# Tuning a nanobody against a DUF4296 domain-containing protein

The target is a DUF4296 domain-containing protein from a Flavobacteriales bacterium.

Target sequence: MVKNWILIISIFFVGCLTNKSTELVIPRDQFKEILIDIHKMELNHLDSVSILESVLANHNISYDLYKNTILFYSEEPSTMLDILYEVEDSVLD

Starting nanobody, numbered sequentially along the chain: QVQLQESGGGLVQAGGSLRLSCAASGRTSDLTIMGWFRQAPGKEREFVAAVRWSNDKAYYADSVKGRFTISRDNAKNTVFLQMNSLKPEDTAVYYCAGLEVSLTTRNIRLRIYWGKGTQVTVSS

Here is the predicted structure of the unmutated complex.
Amino acid sequence: MVKNWILIISIFFVGCLTNKSTELVIPRDQFKEILIDIHKMELNHLDSVSILESVLANHNISYDLYKNTILFYSEEPSTMLDILYEVEDSVLD
Amino acid sequence: QVQLQESGGGLVQAGGSLRLSCAASGRTSDLTIMGWFRQAPGKEREFVAAVRWSNDKAYYADSVKGRFTISRDNAKNTVFLQMNSLKPEDTAVYYCAGLEVSLTTRNIRLRIYWGKGTQVTVSS
């Protein structure tokens, strides 16, 4: 009877830790979507600083989280280059 | 602006070797990664190899590990791809890629640059 409460506590701890850990970098798919949105707005000749601020606000992503995500994927060059190729492929000329 | 120029492609028999070069020119101080992609007819462009500028760490697609070696010459902003034990499946246009990362308080630039490509053809 008492042993079941340990499993419940473990589930709660995993949820809390997972949420905090996932906020250290943007998930790959969302990062790709942000880069696609930036690229599309650049094709419309908008100012680059204004574009970045607008896209990050729309995704509810802080500037520091975006910067840290770039640094994280820069340690994984195959992944970063694949993402950027996928971004370009998603935005056909 | 960064300009990338590939060279060294050509026709070679299976089992043979080629060495590709990619020279970077222009504003190259913010290039952090250089590498190679390839595109075979009717296929998507795929990653082949990359090197990180800061520590010379090399990365390879599984399909080329042990056969291809990426290296660089910092004095000339040039990256090389030594391709050994070539197979017909390696036939593709090989594109040089460069990643620019510039981080400031207000101006983040994350930009990929591509060369025009060089053809590699491996005959059976």

Every structure and binding outcome described here is computed, and none is measured.

## 1. Y59I/N107L

The first design replaces the binder's Tyr59, which rests on target Pro77, and its Asn107, which grazes target Ser48 and Tyr63. The pair is predicted to impair binding, so the starting nanobody remains the current lead. The variant cannot be placed reliably on the target, which leaves the cause unknown.

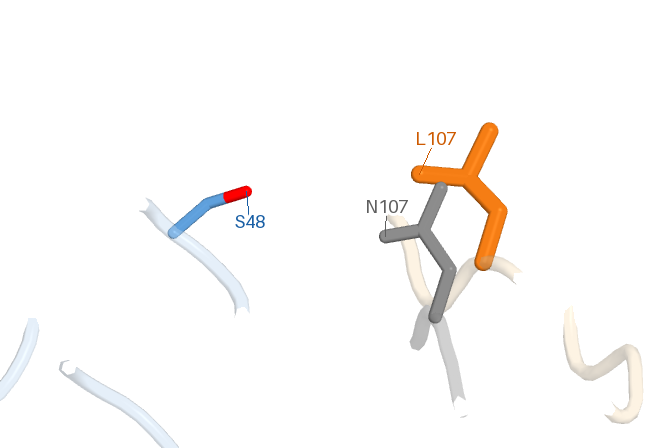
N107L is overlaid on the earlier pose near target Ser48, with the old side chain gray, the new one orange and the target blue. Only one of the repeated predictions is pictured each time, with dashes for its possible hydrogen bonds; a bond that most other predictions lack is treated as absent in the text.

## 2. R52S/L103R

Binder Arg52 forms a salt bridge with target Glu75 and hydrogen-bonds to the backbone of Ser74 and Glu75. Binder Leu103 lies against target Ile70 and Leu71. With both replaced, predicted binding is essentially unchanged. Arg103 finds no lasting partner, but Ser52 keeps the bond to Ser74, and binder Ser54 now bonds to Glu75, which may compensate. Neither mutation is kept.

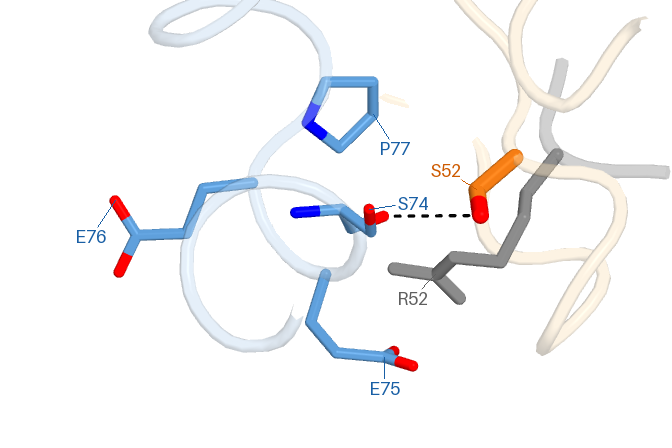
R52S is shown with target Ser74, Glu75, Glu76 and Pro77.

## 3. I33Y/V101M/T104V

In the current lead, Ile33 touches target Pro77 and Leu81, Val101 just reaches target Ile70, and the Thr104 backbone bonds to target Tyr63. Computed binding stays level, and the design is set aside. Tyr33 trades Leu81 for packing and a hydrogen bond at target Ser74, Met101 covers Ile70 and Ser74, and Val104 loses contact. Gains and losses plausibly cancel.

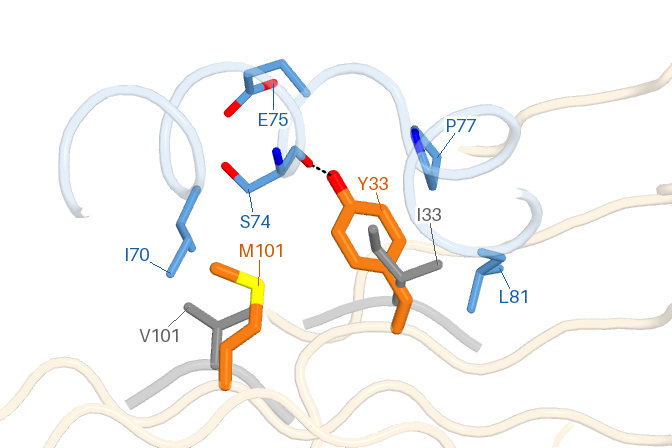
I33Y and V101M appear among target Ile70, Ser74, Pro77 and Leu81.

## 4. N107M/L110K

Binder Asn107 is only loosely engaged, whereas Leu110, also in CDR3, sits among the target's hydrophobic Leu35, Ile70, Met80 and Leu84. This design is predicted to bind far worse and is dropped. No dependable complex emerges. The cost of burying a charged lysine among nonpolar side chains is the likely cause, although the two mutations are not tested apart.

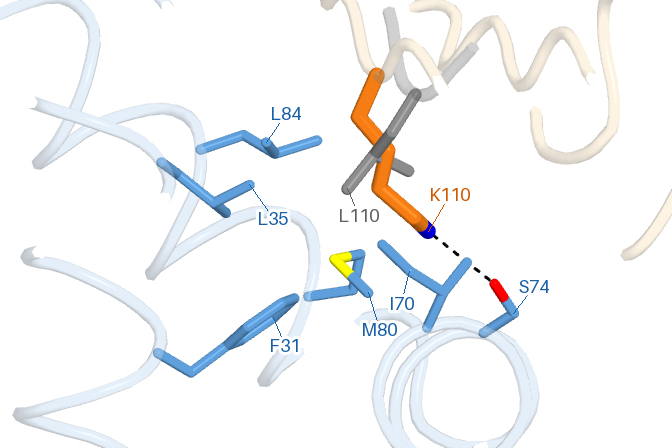
L110K is drawn with target Phe31, Leu35, Ile70, Met80 and Leu84.

## 5. T105E/L110I

Here binder Leu110 becomes its isomer within the same hydrophobic cluster, and Thr105, whose backbone bonds to target Tyr63, becomes glutamate. Predicted binding is about the same, so the current lead stands. Glu105 only brushes Tyr63, while Ile110 keeps target Ile70 and Leu84 but gives up Leu35 and Met80. A nonpolar residue apparently need not touch the whole cluster.

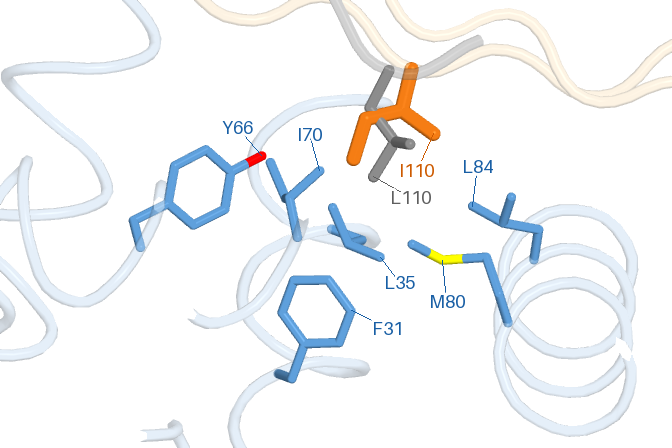
L110I is seen beside target Leu35, Tyr66, Ile70, Met80 and Leu84.

## 6. Y59F/N107R

Binder Tyr59, on target Pro77, loses its hydroxyl, and Asn107, at the edge of target Ser48 and Tyr63, gains length and charge. Computed binding hardly moves, and neither mutation is adopted. Phe59 still meets Pro77, suggesting that the hydroxyl is dispensable. Arg107 reaches target Val49 without evident net benefit.

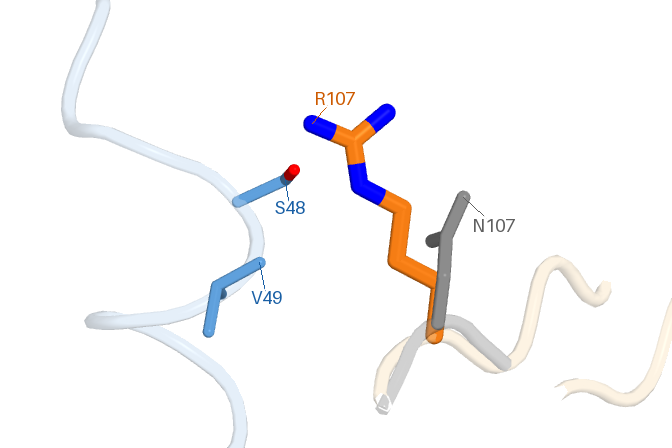
N107R is shown near target Ser48 and Val49.

## 7. R52I/T105V

Two polar binder residues turn aliphatic: Arg52, bonded to target Ser74 and Glu75, and Thr105, bonded through its backbone to target Tyr63. The design is predicted to bind about as well as the current lead, which stays. Ile52 leans on target Glu75 and Pro77, and Val105 skims Tyr63. New packing may offset the lost polar bonds, and the Glu75 salt bridge again looks optional.

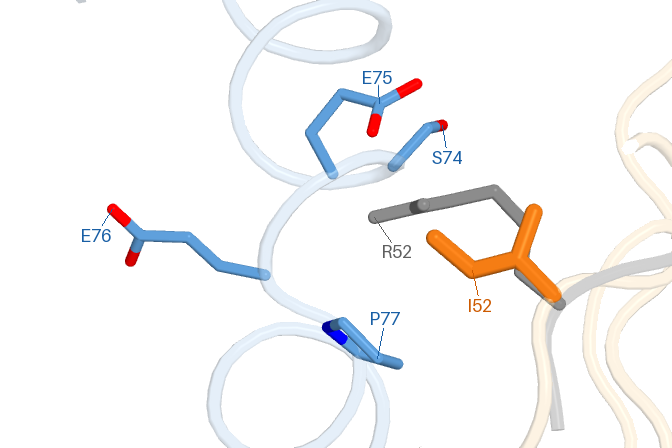
R52I appears alongside target Ser74 through Pro77.

## 8. Y59V/N107Y/I108V

Binder Ile108 nestles among target Leu52, Tyr63, Tyr66 and Lys67. It changes together with Tyr59, on target Pro77, and the marginal Asn107. Predicted binding is effectively unchanged, and nothing is carried forward. Val59 touches target Pro77 and Ser78, Tyr107 engages target Val49 and Tyr63, and Val108 exchanges Lys67 for Ile70. A salt bridge from binder Lys57 to target Glu76 appears as the bridge to Glu75 disappears, perhaps an even trade.

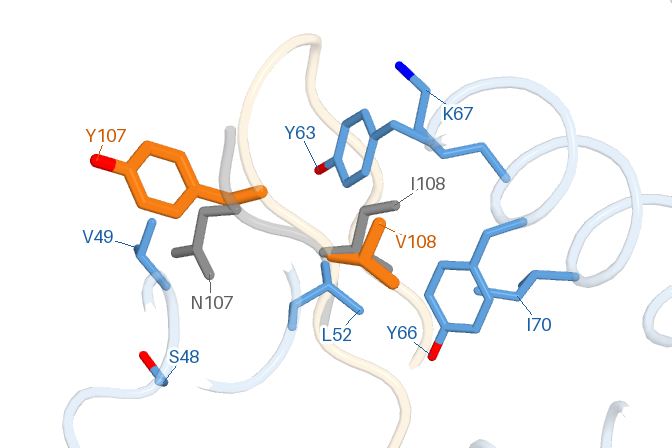
I108V and N107Y are drawn with target Val49, Leu52, Tyr63, Tyr66, Lys67 and Ile70.

## 9. Y59K/V101L/L110M

This design alters the binder's Tyr59 on target Pro77, its Val101 at the fringe of target Ile70, and its Leu110 in the hydrophobic cluster. Computed binding goes up, making it the current lead.

Lys59 spans target Pro77 and Ser78, Leu101 settles against Ile70, and Met110 keeps leucine's partners. Binder Ala50 and Lys57 also close on Pro77, and Lys57 pairs with target Glu76. Longer reach at position 101 and added positive charge near an acidic loop could both help, but their shares cannot be separated.

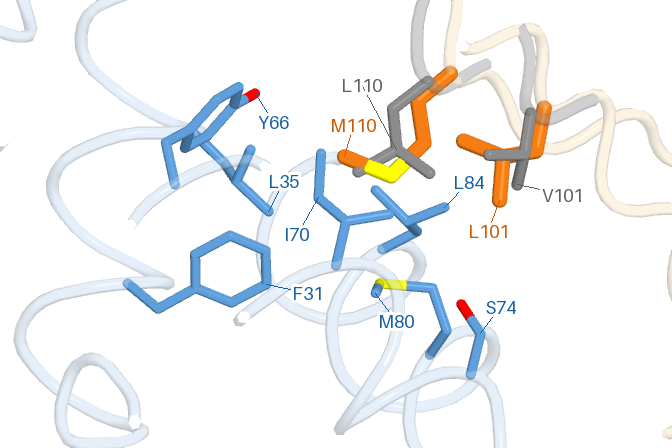
L110M and V101L are shown with target Leu35, Ile70, Ser74, Met80 and Leu84.

## 10. K57V/L101Y

The binder's Lys57 pairs with target Glu76 and lies along Pro77, while its Leu101 contacts target Ile70. Replacing them is predicted to impair binding, so both stay. Val57 scarcely reaches Pro77, whereas Tyr101 keeps Ile70 and hydrogen-bonds to target Ser74. Losing Lys57 may outweigh that gain, even though binder Lys59 takes over the salt bridge. The bulk of tyrosine could also be a cost.

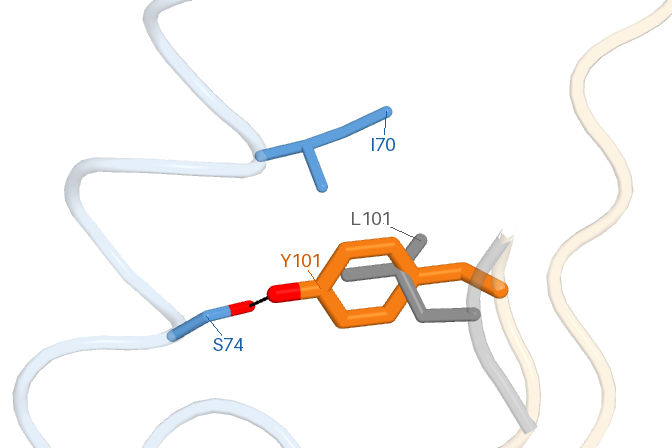
L101Y is seen next to target Ile70 and Ser74.

## 11. I33M/V51I/R106F

Three binder residues change: Ile33, against target Pro77 and Leu81; Val51, in glancing contact with Pro77; and Arg106, salt-bridged to target Glu53. Predicted binding is greatly reduced, and the design is discarded. Phenylalanine cannot make the salt bridge, which may matter, but without a trustworthy pose the contacts cannot explain the loss.

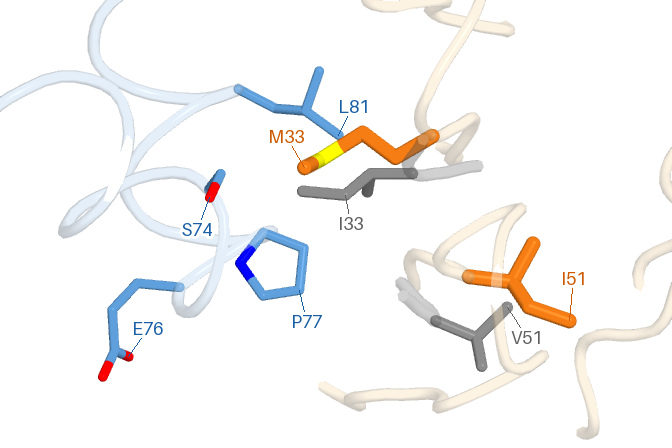
I33M and V51I appear with target Ser74, Glu76, Pro77 and Leu81.

## 12. I108V/M110V

Binder Ile108 now touches target Tyr63, Tyr66 and Ile70, and Met110 touches target Leu35, Ile70, Met80 and Leu84. Shortening both is predicted to improve binding, and this becomes the current lead.

Val108 keeps the same partners, while Val110 retains only Ile70 and Met80. The backbones of binder Thr104 and Asn107 gain hydrogen bonds to target Tyr63. One reading is that smaller side chains let CDR3 seat its main chain more favorably.

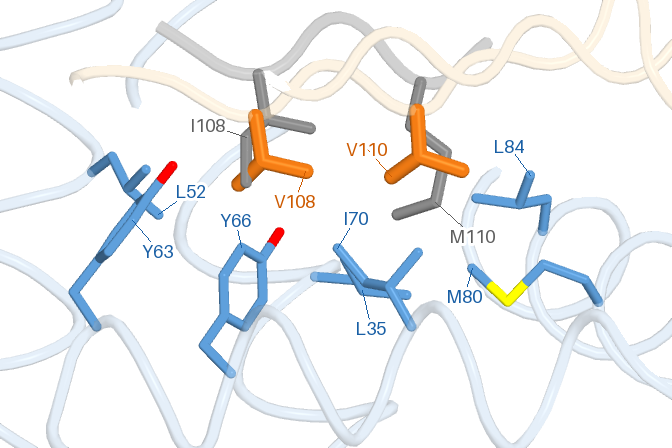
M110V and I108V are drawn among target Leu35, Tyr63, Tyr66, Ile70, Met80 and Leu84.

## 13. I33A/T105E

Binder Ile33 bridges target Pro77 and Leu81, and Thr105 now only grazes target Tyr63. With both mutated, computed binding goes down and the current lead holds. Glu105 remains peripheral, Ala33 falls short of Leu81, and binder Lys57 and Lys59 slip off Pro77. Since T105E was tolerated in design 5, lost packing at position 33 is the likelier cause.

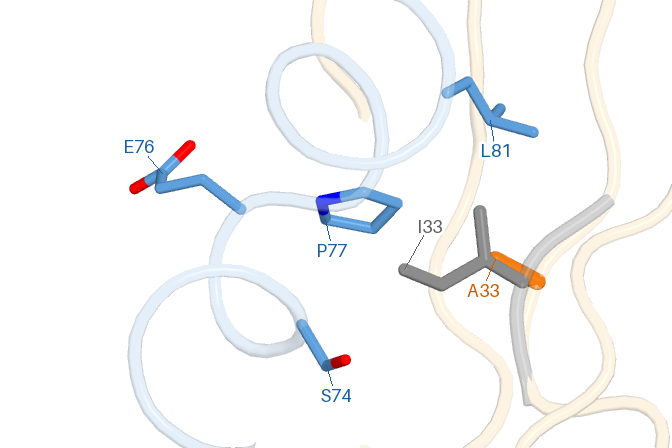
I33A is shown beside target Ser74, Glu76, Pro77 and Leu81.

## 14. R52H/L99F

Rings replace binder Arg52, bonded to the backbone of target Ser74, and binder Leu99, which rests on target Met80. The design is predicted to bind worse and is not kept. His52 preserves the bond and touches target Glu75, and Phe99 adds target Leu84. However, binder Leu103 and Thr104 lose their holds on target Leu71 and Tyr63, respectively, so phenylalanine may be displacing CDR3.

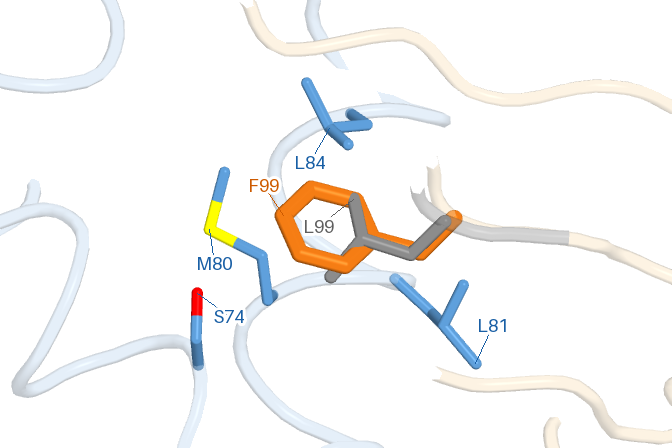
L99F appears with target Ser74, Met80, Leu81 and Leu84.

## 15. L101I/V110P

The binder's Leu101 and Val110 both contact target Ile70, and Val110 also meets target Met80. Predicted binding is greatly improved, and the design takes over as the current lead.

Ile101 adds target Ser74, and Pro110 adds target Leu84. Binder Leu103 moves from target Leu71 to Tyr63 and Tyr66, while the backbone bonds from binder Thr104 and Asn107 disappear. CDR3 thus seems to rearrange. Proline restricts backbone rotation and may stabilize a better-fitting loop, though isoleucine could share the credit.

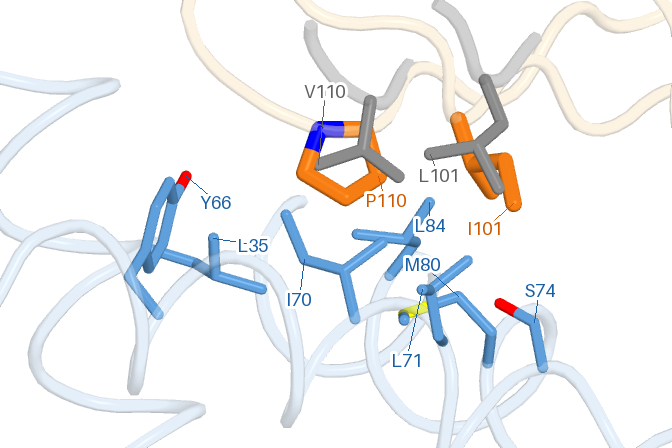
V110P and L101I are seen with target Tyr66, Ile70, Ser74, Met80 and Leu84.

## 16. A50E/R52I/L103W

In the current lead, Ala50 touches target Pro77, Arg52 engages target Ser74 and Glu75, and Leu103 lies against target Tyr63, Tyr66 and Ile70. Computed binding goes down sharply, and the mutations are dropped. Glu50 still touches Pro77 and Ile52 keeps only Glu75, while Trp103 leaves the tyrosines for target Lys67 and Leu71. Binder Lys57 loses target Glu76 and Pro77. An acid near the acidic loop and an oversized ring are both plausible causes.

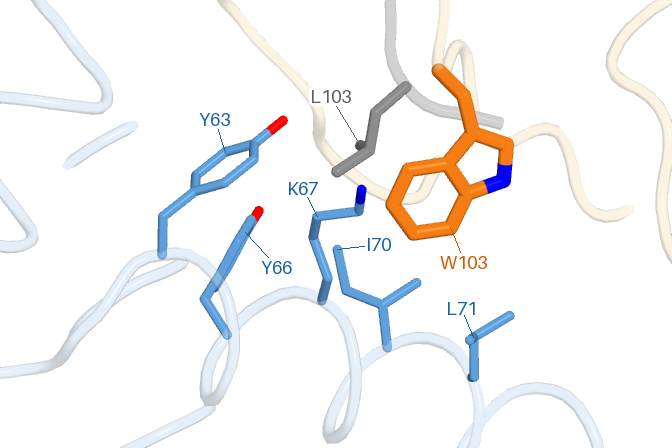
L103W is drawn with target Tyr63, Tyr66, Lys67, Ile70 and Leu71.

## 17. V108W/R109S/P110M

Binder Val108 now contacts target Ser48 and Leu52, with its backbone bonded to Tyr66. Binder Arg109 lies along target Ile38, hydrogen-bonds to His39 and forms a salt bridge with Glu42, and binder Pro110 occupies the hydrophobic cluster. Changing all three is predicted to impair binding severely, so the current lead stays.

Trp108 packs broadly from target Tyr63 to Leu71 and Met110 reaches target Leu35, but Ser109 has no stable partner. Losing arginine's network, and perhaps proline's rigidity, probably outweighs the new packing.

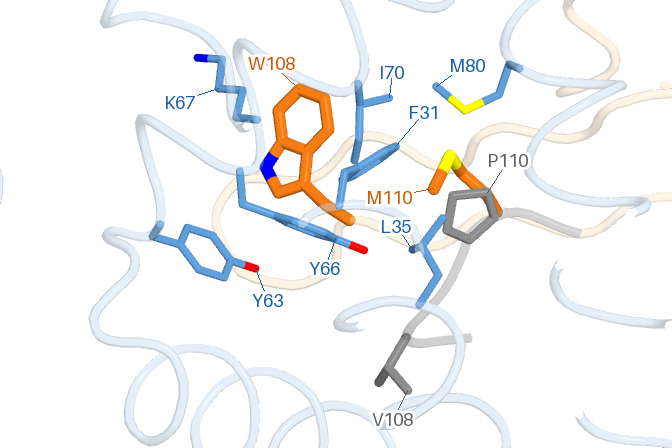
V108W and P110M are shown with target Leu35, Tyr63, Tyr66, Ile70 and Met80, the old binder overlaid on the new pose.

## 18. L103V/R111Q

Binder Leu103 covers target Tyr63, Tyr66 and Ile70, and binder Arg111 pairs with target Glu42. Predicted binding is reduced, and neither mutation is retained. Val103 makes no persistent contact, and Gln111 merely brushes target Leu84. The shorter reach, the missing charge or both could account for the decline.

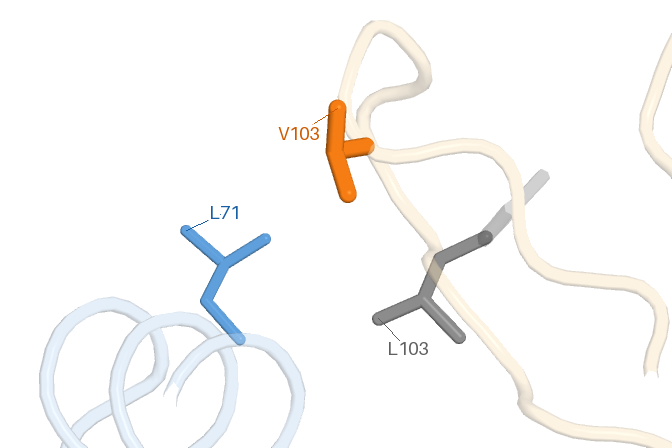
L103V appears near target Leu71, with the old binder superimposed on the new pose.

## 19. T32G/R109L

Binder Thr32 has no regular contact with the target, whereas Arg109 engages target Ile38, His39 and Glu42. The design is predicted to bind far worse and is set aside. Gly32 is likewise unengaged, and Leu109 keeps only Ile38. As in design 17, binder Leu103 also loses target Tyr63 and Tyr66. Both results point to Arg109 as an anchor for the loop, although neither isolates it.

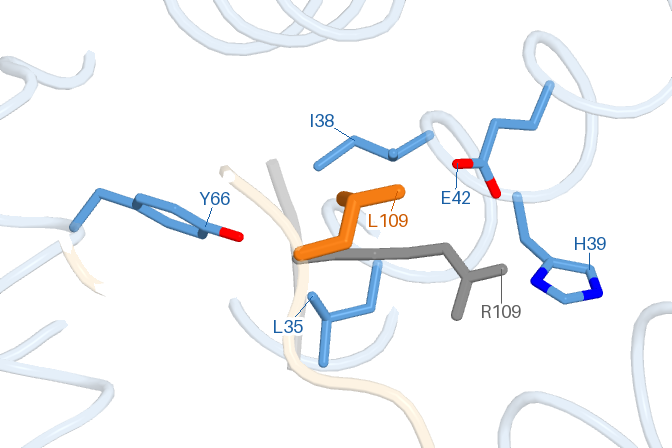
R109L is seen among target Leu35, Ile38, His39, Glu42 and Tyr66.

## What the predictions favor

Design 15 is the best overall and is predicted to bind far better than the starting nanobody. It carries Y59K/V101I/I108V/L110P.

Final sequence: QVQLQESGGGLVQAGGSLRLSCAASGRTSDLTIMGWFRQAPGKEREFVAAVRWSNDKAKYADSVKGRFTISRDNAKNTVFLQMNSLKPEDTAVYYCAGLEISLTTRNVRPRIYWGKGTQVTVSS

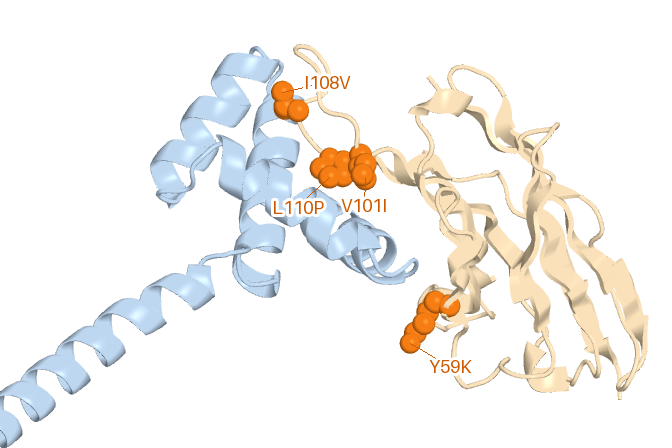
The whole final complex has the target in pale blue, the binder in pale orange and the side chains that differ from the start as orange spheres.

The predictions favor a CDR3 that lays modestly sized nonpolar side chains against the target's helices. Binder Pro110 meets target Ile70, Met80 and Leu84, supported by the binder's Leu99, Ile101 and Val108, while its Leu103 reaches target Tyr63 and Tyr66. Beside this patch they favor positive charge, with binder Arg109 engaging target His39 and Glu42, and binder Arg111 sharing Glu42.

Around target Glu76 and Pro77, the preferred binder has isoleucine at 33, a small alanine at 50 and lysines at 57 and 59, while position 52 tolerates serine or isoleucine in some combinations. Framework residues Phe37, Arg45, Phe47 and Trp114 contact the target helix from Ser78 to Glu88, but their importance is untested.

The predictions argue against charge at binder position 110, an acid at 50, trimming Ile33 or Leu103, and removing the basic side chains at 57, 106, 109 or 111. Aromatic rings at 99, 101, 103 and 108 also accompany weaker predicted binding, even where they add contacts. Because every design combines mutations, each of these preferences remains an inference.